The target is UPF0235 protein A3K64_00845, or possibly one domain of it, and the binder is a nanobody, numbered sequentially along its chain.

Target sequence: MKINVIVIPNAKDSEVIKIDETNYKVRVDAPALDGKANKRLIEILSEYFKVQKSLISIIKGLKGKNKIIEIDM

Starting nanobody: QVQLQESGGGLVQAGGSLRLSCAASGNISSIHEVGWYRQAPGKERELVASILGKSIKNYADSVKGRFTISRDNAKNTVYLQMNSLKPEDTAVYYCAARKSTGVPGFGTKPSDWDYWGQGTQVTVSS

Predicted structure:
């Protein structure tokens, strides 16, 4: 499964906002620095989808706020 | 089985604050989401706030900025800090919990929740 995620870093709390079946907005409680937000995003998505972190990958947008995420469910 | 025990309800003046507690006991390792619902007289239960997994929070629009959900894993307790209370917040507040075997994401309706507490009355006077 592939989804589009808009990431908002430096949030006080983590939040997941489902826009539709393939589009999400995720508030990440980590800085956009040294991959910290990307790592935290994977943790958040792992909890949200109930899928192991190893089955979640950022396939586009590693450095940007708009990401394509692959989830092997 | 999981048991949920609410506490912290009561009577408070408008503008005041209360903190609700929900202590969980039993087979709590199976719980994926804990949340607060409320039901005012003549109305349906509505979601107030929930916490999914360890950290993912959800709030009803009517309480954002005023209410904060948090958890203390050592005590197996979820808190609802209610600030800037209004008369329209008057309701019975229910703690609810949902097993990890349910659908992904947040519970969206009362039937998604496996365990319910008995409720605690919150009354906000004008």
């Amino acid at each position: 499964m592939k989804i589009n995620v808009i990431v908002i870093p430096n949030a006080k709390d983590s939040e997941v906002i489902k826009i539709d079946e393939t589009n999400y907005k995720v508030r990440v409680d980590a800085p956009a620095l040294d991959g910290k937000a990307n790592k935290r995003l994977i943790e958040i998505l792992s909890e949200y989808f109930k899928v192991q972190k190893s089955l979640i990958s950022i396939i586009k947008g590693l450095k940007g706020k708009n990401k394509i995420i692959e989830i092997d469910m | 089985q999981v048991q949920l025990q609410e506490s912290g309800g009561g009577l408070v003046q408008a503008g005041g604050s209360l903190r609700l507690s929900c202590a969980a006991s039993g087979n709590i390792s199976s719980i994926h989401e804990v949340g607060w619902y409320r039901q005012a007289p003549g109305k349906e239960r509505e979601l107030v706030a929930s916490i999914l997994g360890k950290s993912i929070k959800n709030y009803a629009d009517s309480v954002k900025g005023r209410f904060t959900i948090s958890r203390d894993n050592a005590k197996n307790t979820v808190y609802l800090q209610m600030n800037s209370l209004k008369p329209e917040d008057t309701a019975v507040y229910y703690c609810a919990a949902r097993k990890s075997t349910g659908v992904p994401g947040f519970g969206t309706k009362p039937s998604d929740w496996d365990y319910w507490g008995q409720g605690t009355q919150v009354t906000v006077s004008s």

The site spans the target's helical residues Arg40, Ile44, Glu47, Tyr48 and Phe49, strand residues Glu15 and Val16, and loop residues Asp13, Ser14, Lys50 and Met73. Every structure and outcome here is computed, not measured.

Problem: Does S100W, in CDR3, compromise binding relative to the starting nanobody?

Solution: No, it predicts a large improvement. The starting nanobody has no reliable pose, whereas Trp100 settles against target Lys50, plausibly because its broad ring suits lysine's long hydrocarbon stem. This becomes the running best.

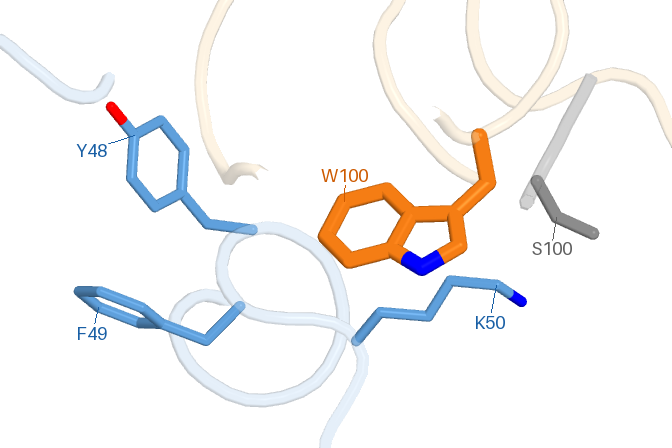
S100W beside target Tyr48, Phe49 and Lys50, with the old side chain gray, the new one orange and target residues blue. Here and below, any dashes link polar atoms that lie close in one sampled model; some don't hold up in repeat predictions, and the text doesn't count them.

Problem: Would Y59R, in CDR2, be preferred over the running best?

Solution: No, the running best is predicted to bind far better. Tyr59 only grazes target Asp13 and Glu15. Arginine might seem suited to those acids, yet the pose becomes uncertain, which the contacts don't explain.

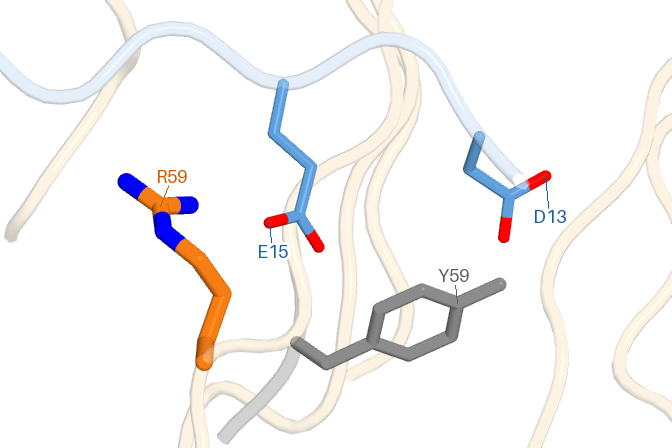
Y59R overlaid on the earlier pose, near target Asp13 and Glu15.

Problem: Does L52I, in CDR2, affect binding?

Solution: It seems to: predicted binding weakens sharply. Leu52 rests against target Tyr48, while isoleucine gives no dependable pose. Both are hydrophobic, so shape probably matters.

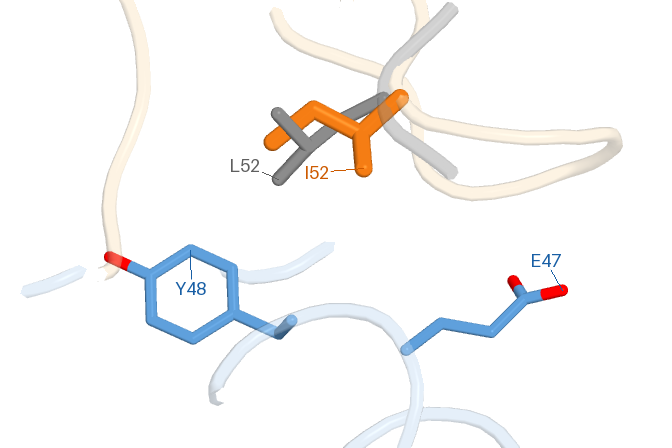
L52I with target Glu47 and Tyr48.

Problem: Is Y59H+K99R positive, negative or null for affinity?

Solution: Strongly positive, the prediction says. His59 gives up tyrosine's faint touch on target Asp13 and Glu15, and CDR3 position 99 makes no steady contact as lysine or arginine. The contacts don't explain the gain, and neither substitution can be credited alone. Both carry forward.

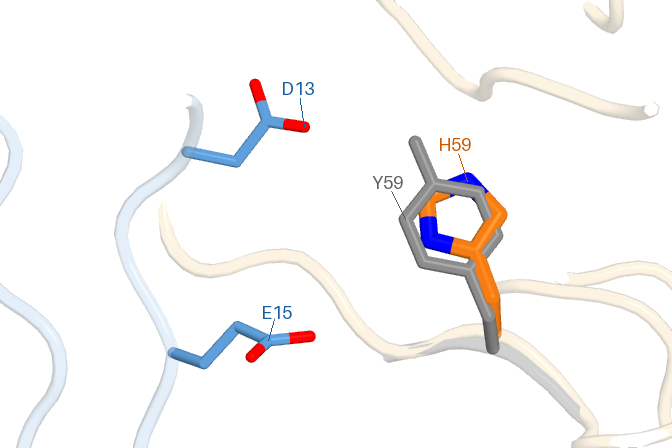
Y59H near target Asp13 and Glu15.

Problem: Does L52P improve recognition of the target?

Solution: No, modelled recognition worsens greatly. Leucine's contact with target Tyr48 gives way to an uncertain pose. Proline has less reach and constrains the backbone, and either could upset the fit.

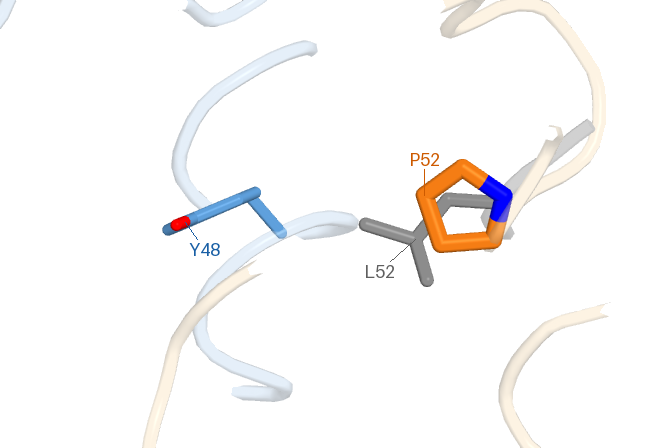
L52P with target Tyr48.

Problem: Could you say whether L52F+F106L is favourable for binding?

Solution: It is predicted to be very unfavourable. Leu52 and CDR3's Phe106 both lean on target Tyr48, and swapping them leaves no reliable pose. Hydrophobicity alone seems insufficient, though either substitution could be responsible.

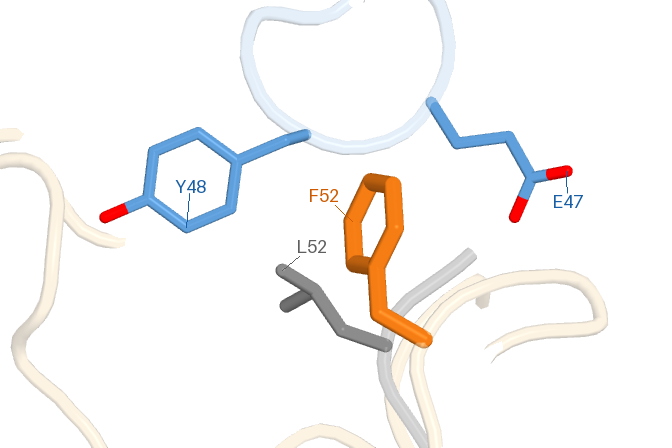
L52F overlaid on the earlier pose, with target Glu47 and Tyr48.

Problem: Does S55D, in CDR2, compromise binding?

Solution: Yes, severely, in the model. Ser55 hydrogen-bonds to target Arg40 and Glu47 through its hydroxyl, and to Ser14 and Glu47 through its backbone. With aspartate, no pose holds. Its side chain probably cannot replace a hydroxyl that both donates and accepts hydrogen bonds.

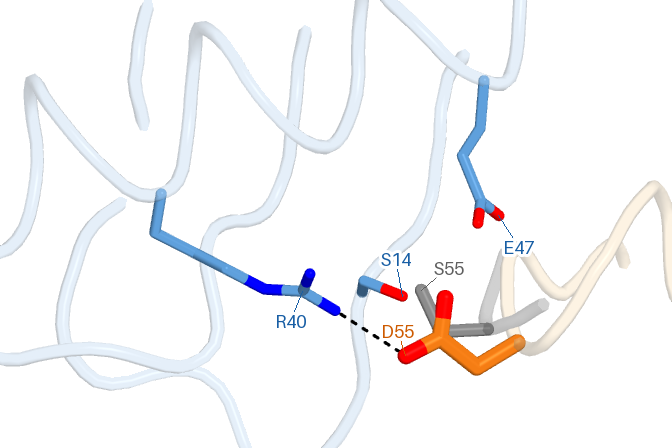
S55D with target Ser14, Arg40 and Glu47.

Problem: Would S55D+I56L be preferred over the running best?

Solution: No, it is expected to bind far worse. Ile56, in CDR2, nestles among target Glu15, Val16, Ile44, Glu47 and Tyr48, but this design has no trustworthy pose. Since S55D alone does similar damage, we learn only that leucine doesn't rescue it.

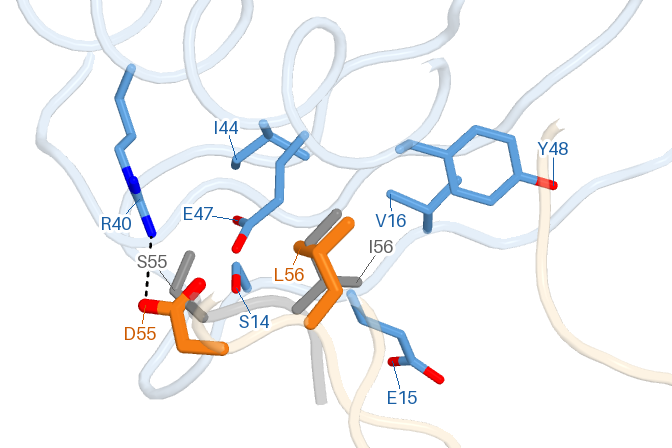
S55D+I56L with target Ser14, Val16, Arg40, Ile44, Glu47 and Tyr48.

Problem: Does S55E affect binding?

Solution: It seems to: computed binding falls steeply, and no dependable pose remains. A longer acid also fails to replace serine's hydrogen bonds. It could pair with target Arg40, but may be repelled by Glu47.

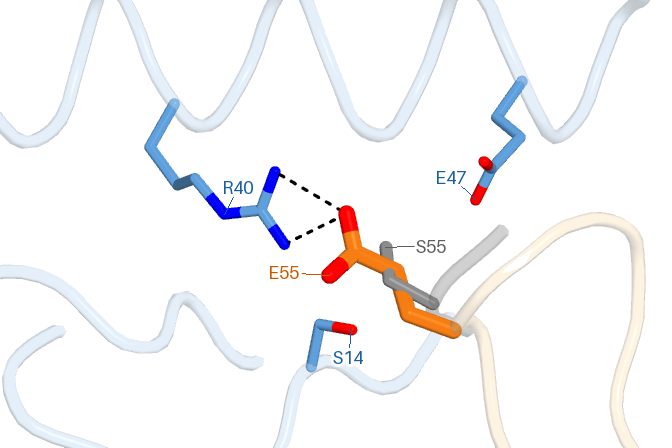
S55E with target Ser14, Arg40 and Glu47.

Problem: How does L52E+G53Y rate for affinity?

Solution: Strongly negative, by prediction. The pose that puts Leu52 on target Tyr48 and Gly53 just within reach of Glu47 is no longer supported. Charge at a hydrophobic contact or added bulk in CDR2 could each be the cause.

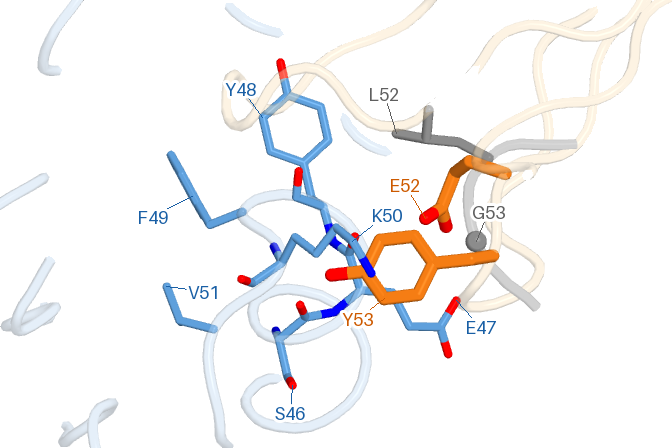
L52E+G53Y overlaid on the earlier pose, with target Ser46 through Val51.

Problem: Does H32S+I56V improve recognition?

Solution: No, predicted recognition is much poorer, with no settled pose. His32, in CDR1, only brushes target Glu47, Tyr48 and Lys50, while Ile56 packs broadly. Valine may underfill that space, but both side chains shrink, so the cause stays open.

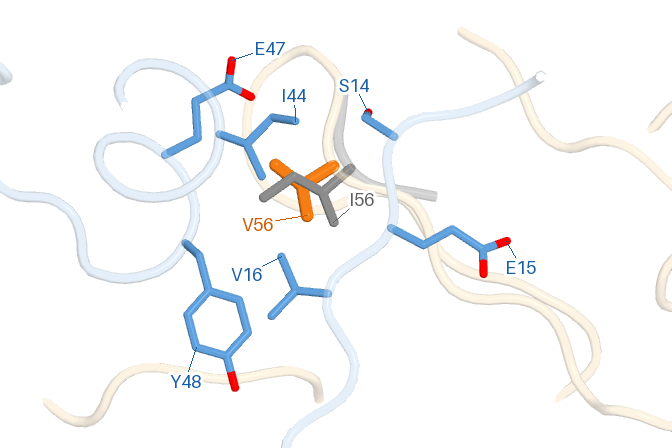
I56V with target Glu15, Val16, Ile44, Glu47 and Tyr48.

Problem: Is P104S, in CDR3, a favourable change?

Solution: No, it is modelled as highly unfavourable. Pro104 lies against target Tyr48 and Phe49, and serine leaves the pose in doubt. Proline likely supplies both a stiff loop and a nonpolar face for those aromatic rings.

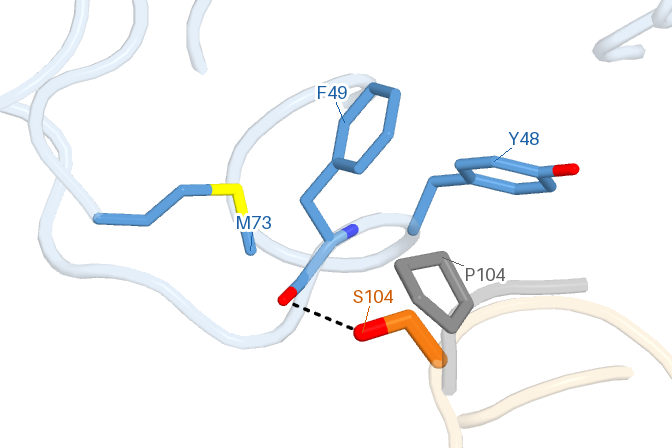
P104S with target Tyr48, Phe49 and Met73.

Problem: Does S55G compromise binding?

Solution: Yes, the predicted loss is large, and no reliable pose emerges. Glycine adds neither charge nor bulk, yet lacks the hydroxyl that bonds to target Arg40 and Glu47. Together with the acidic substitutions, this suggests the hydroxyl itself matters.

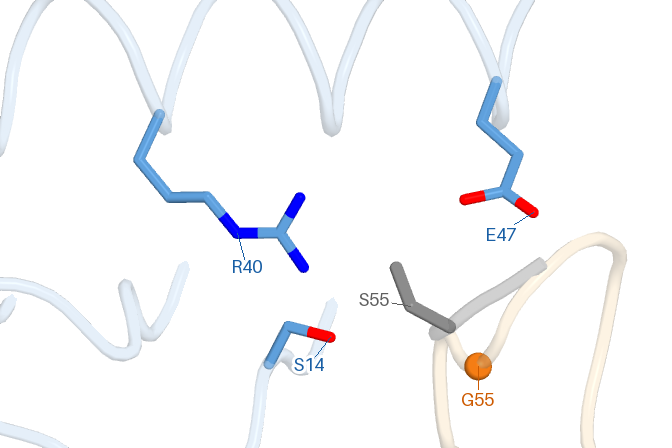
S55G with target Ser14, Arg40 and Glu47.

Problem: Would H32Y be preferred over the running best?

Solution: Yes, it is predicted to bind better. Where histidine makes only glancing contacts, Tyr32 hydrogen-bonds to the backbone of target Tyr48 and packs against Lys50. Its longer, hydroxyl-tipped ring apparently closes the gap. This becomes the running best.

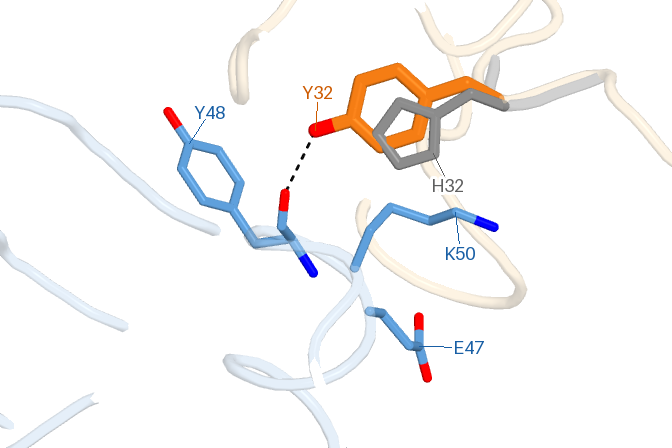
H32Y with target Glu47, Tyr48 and Lys50.

Problem: Does W100E+F106W affect binding?

Solution: It seems to: modelled binding drops sharply, leaving no credible pose. In the running best, Trp100 covers target Lys50, and Phe106 now only skims Val16 and Tyr48. Glutamate could pair with lysine but sacrifices the ring, a plausible cost, though extra bulk at 106 may also hurt.

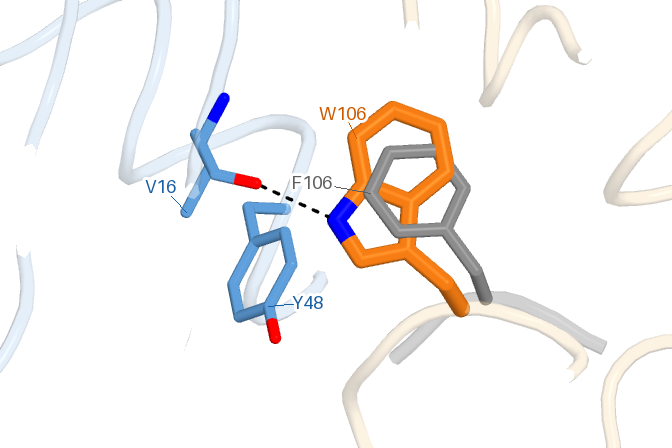
F106W with target Val16 and Tyr48.

Problem: Is I56M positive, negative or null for affinity?

Solution: Strongly negative, according to the model. Met56 keeps target Glu47 and Tyr48 but loses Glu15, Val16 and Ile44. Trp100 gains contact with target Phe49, but other packing disappears: binder Tyr32 on Lys50, Leu52 on Tyr48, and Lys57 on Asp13. Flexible, unbranched methionine seems to seat the nanobody less snugly than isoleucine.

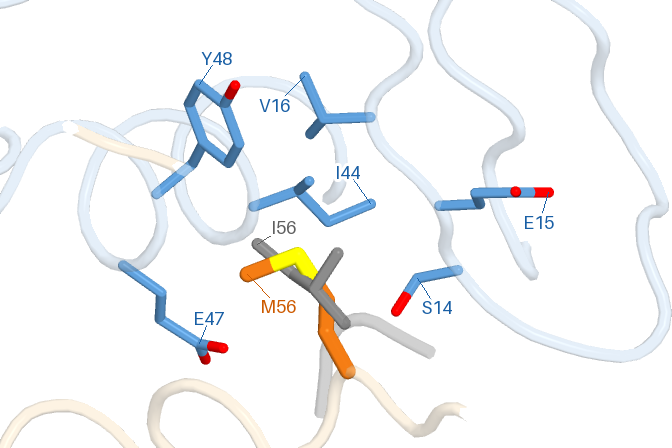
I56M with target Glu15, Val16, Ile44, Glu47 and Tyr48.

The best design overall is H32Y+Y59H+K99R+S100W, with a confident modelled interface and far better predicted binding than the start.

Final nanobody: QVQLQESGGGLVQAGGSLRLSCAASGNISSIYEVGWYRQAPGKERELVASILGKSIKNHADSVKGRFTISRDNAKNTVYLQMNSLKPEDTAVYYCAARRWTGVPGFGTKPSDWDYWGQGTQVTVSS

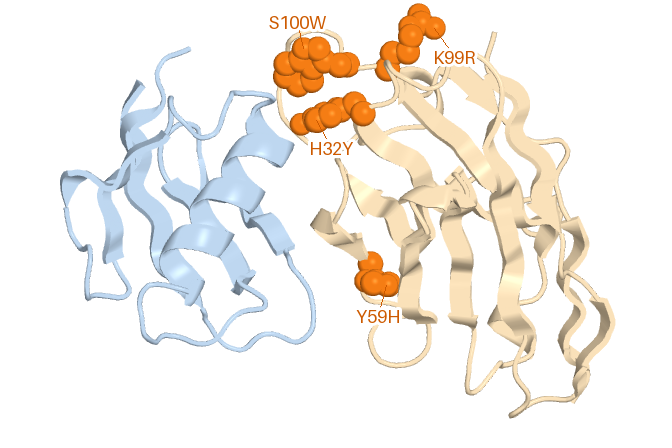
The final complex, with the target pale blue, the binder pale orange and side chains that differ from the start as orange spheres.

So what does this target want? The predictions favour a closely fitted CDR2: Leu52 on target Tyr48, branched Ile56 among Val16, Ile44 and their neighbours, and Ser55's small hydroxyl bonding to Arg40 and Glu47. Binder Lys54 adds a backbone hydrogen bond to Glu47, while Lys57 forms a salt bridge with Asp13 and a backbone bond with Ser14, though neither lysine is varied here.

From the other loops, the predictions favour aromatic rings at 32 and 100 against target Lys50, and proline at 104 against Tyr48 and Phe49. His59 and Arg99 are supported only as a pair. The changes they disfavour include acids or glycine at 55, methionine at 56, arginine at 59, serine at 104, and reshaping Leu52, even to isoleucine.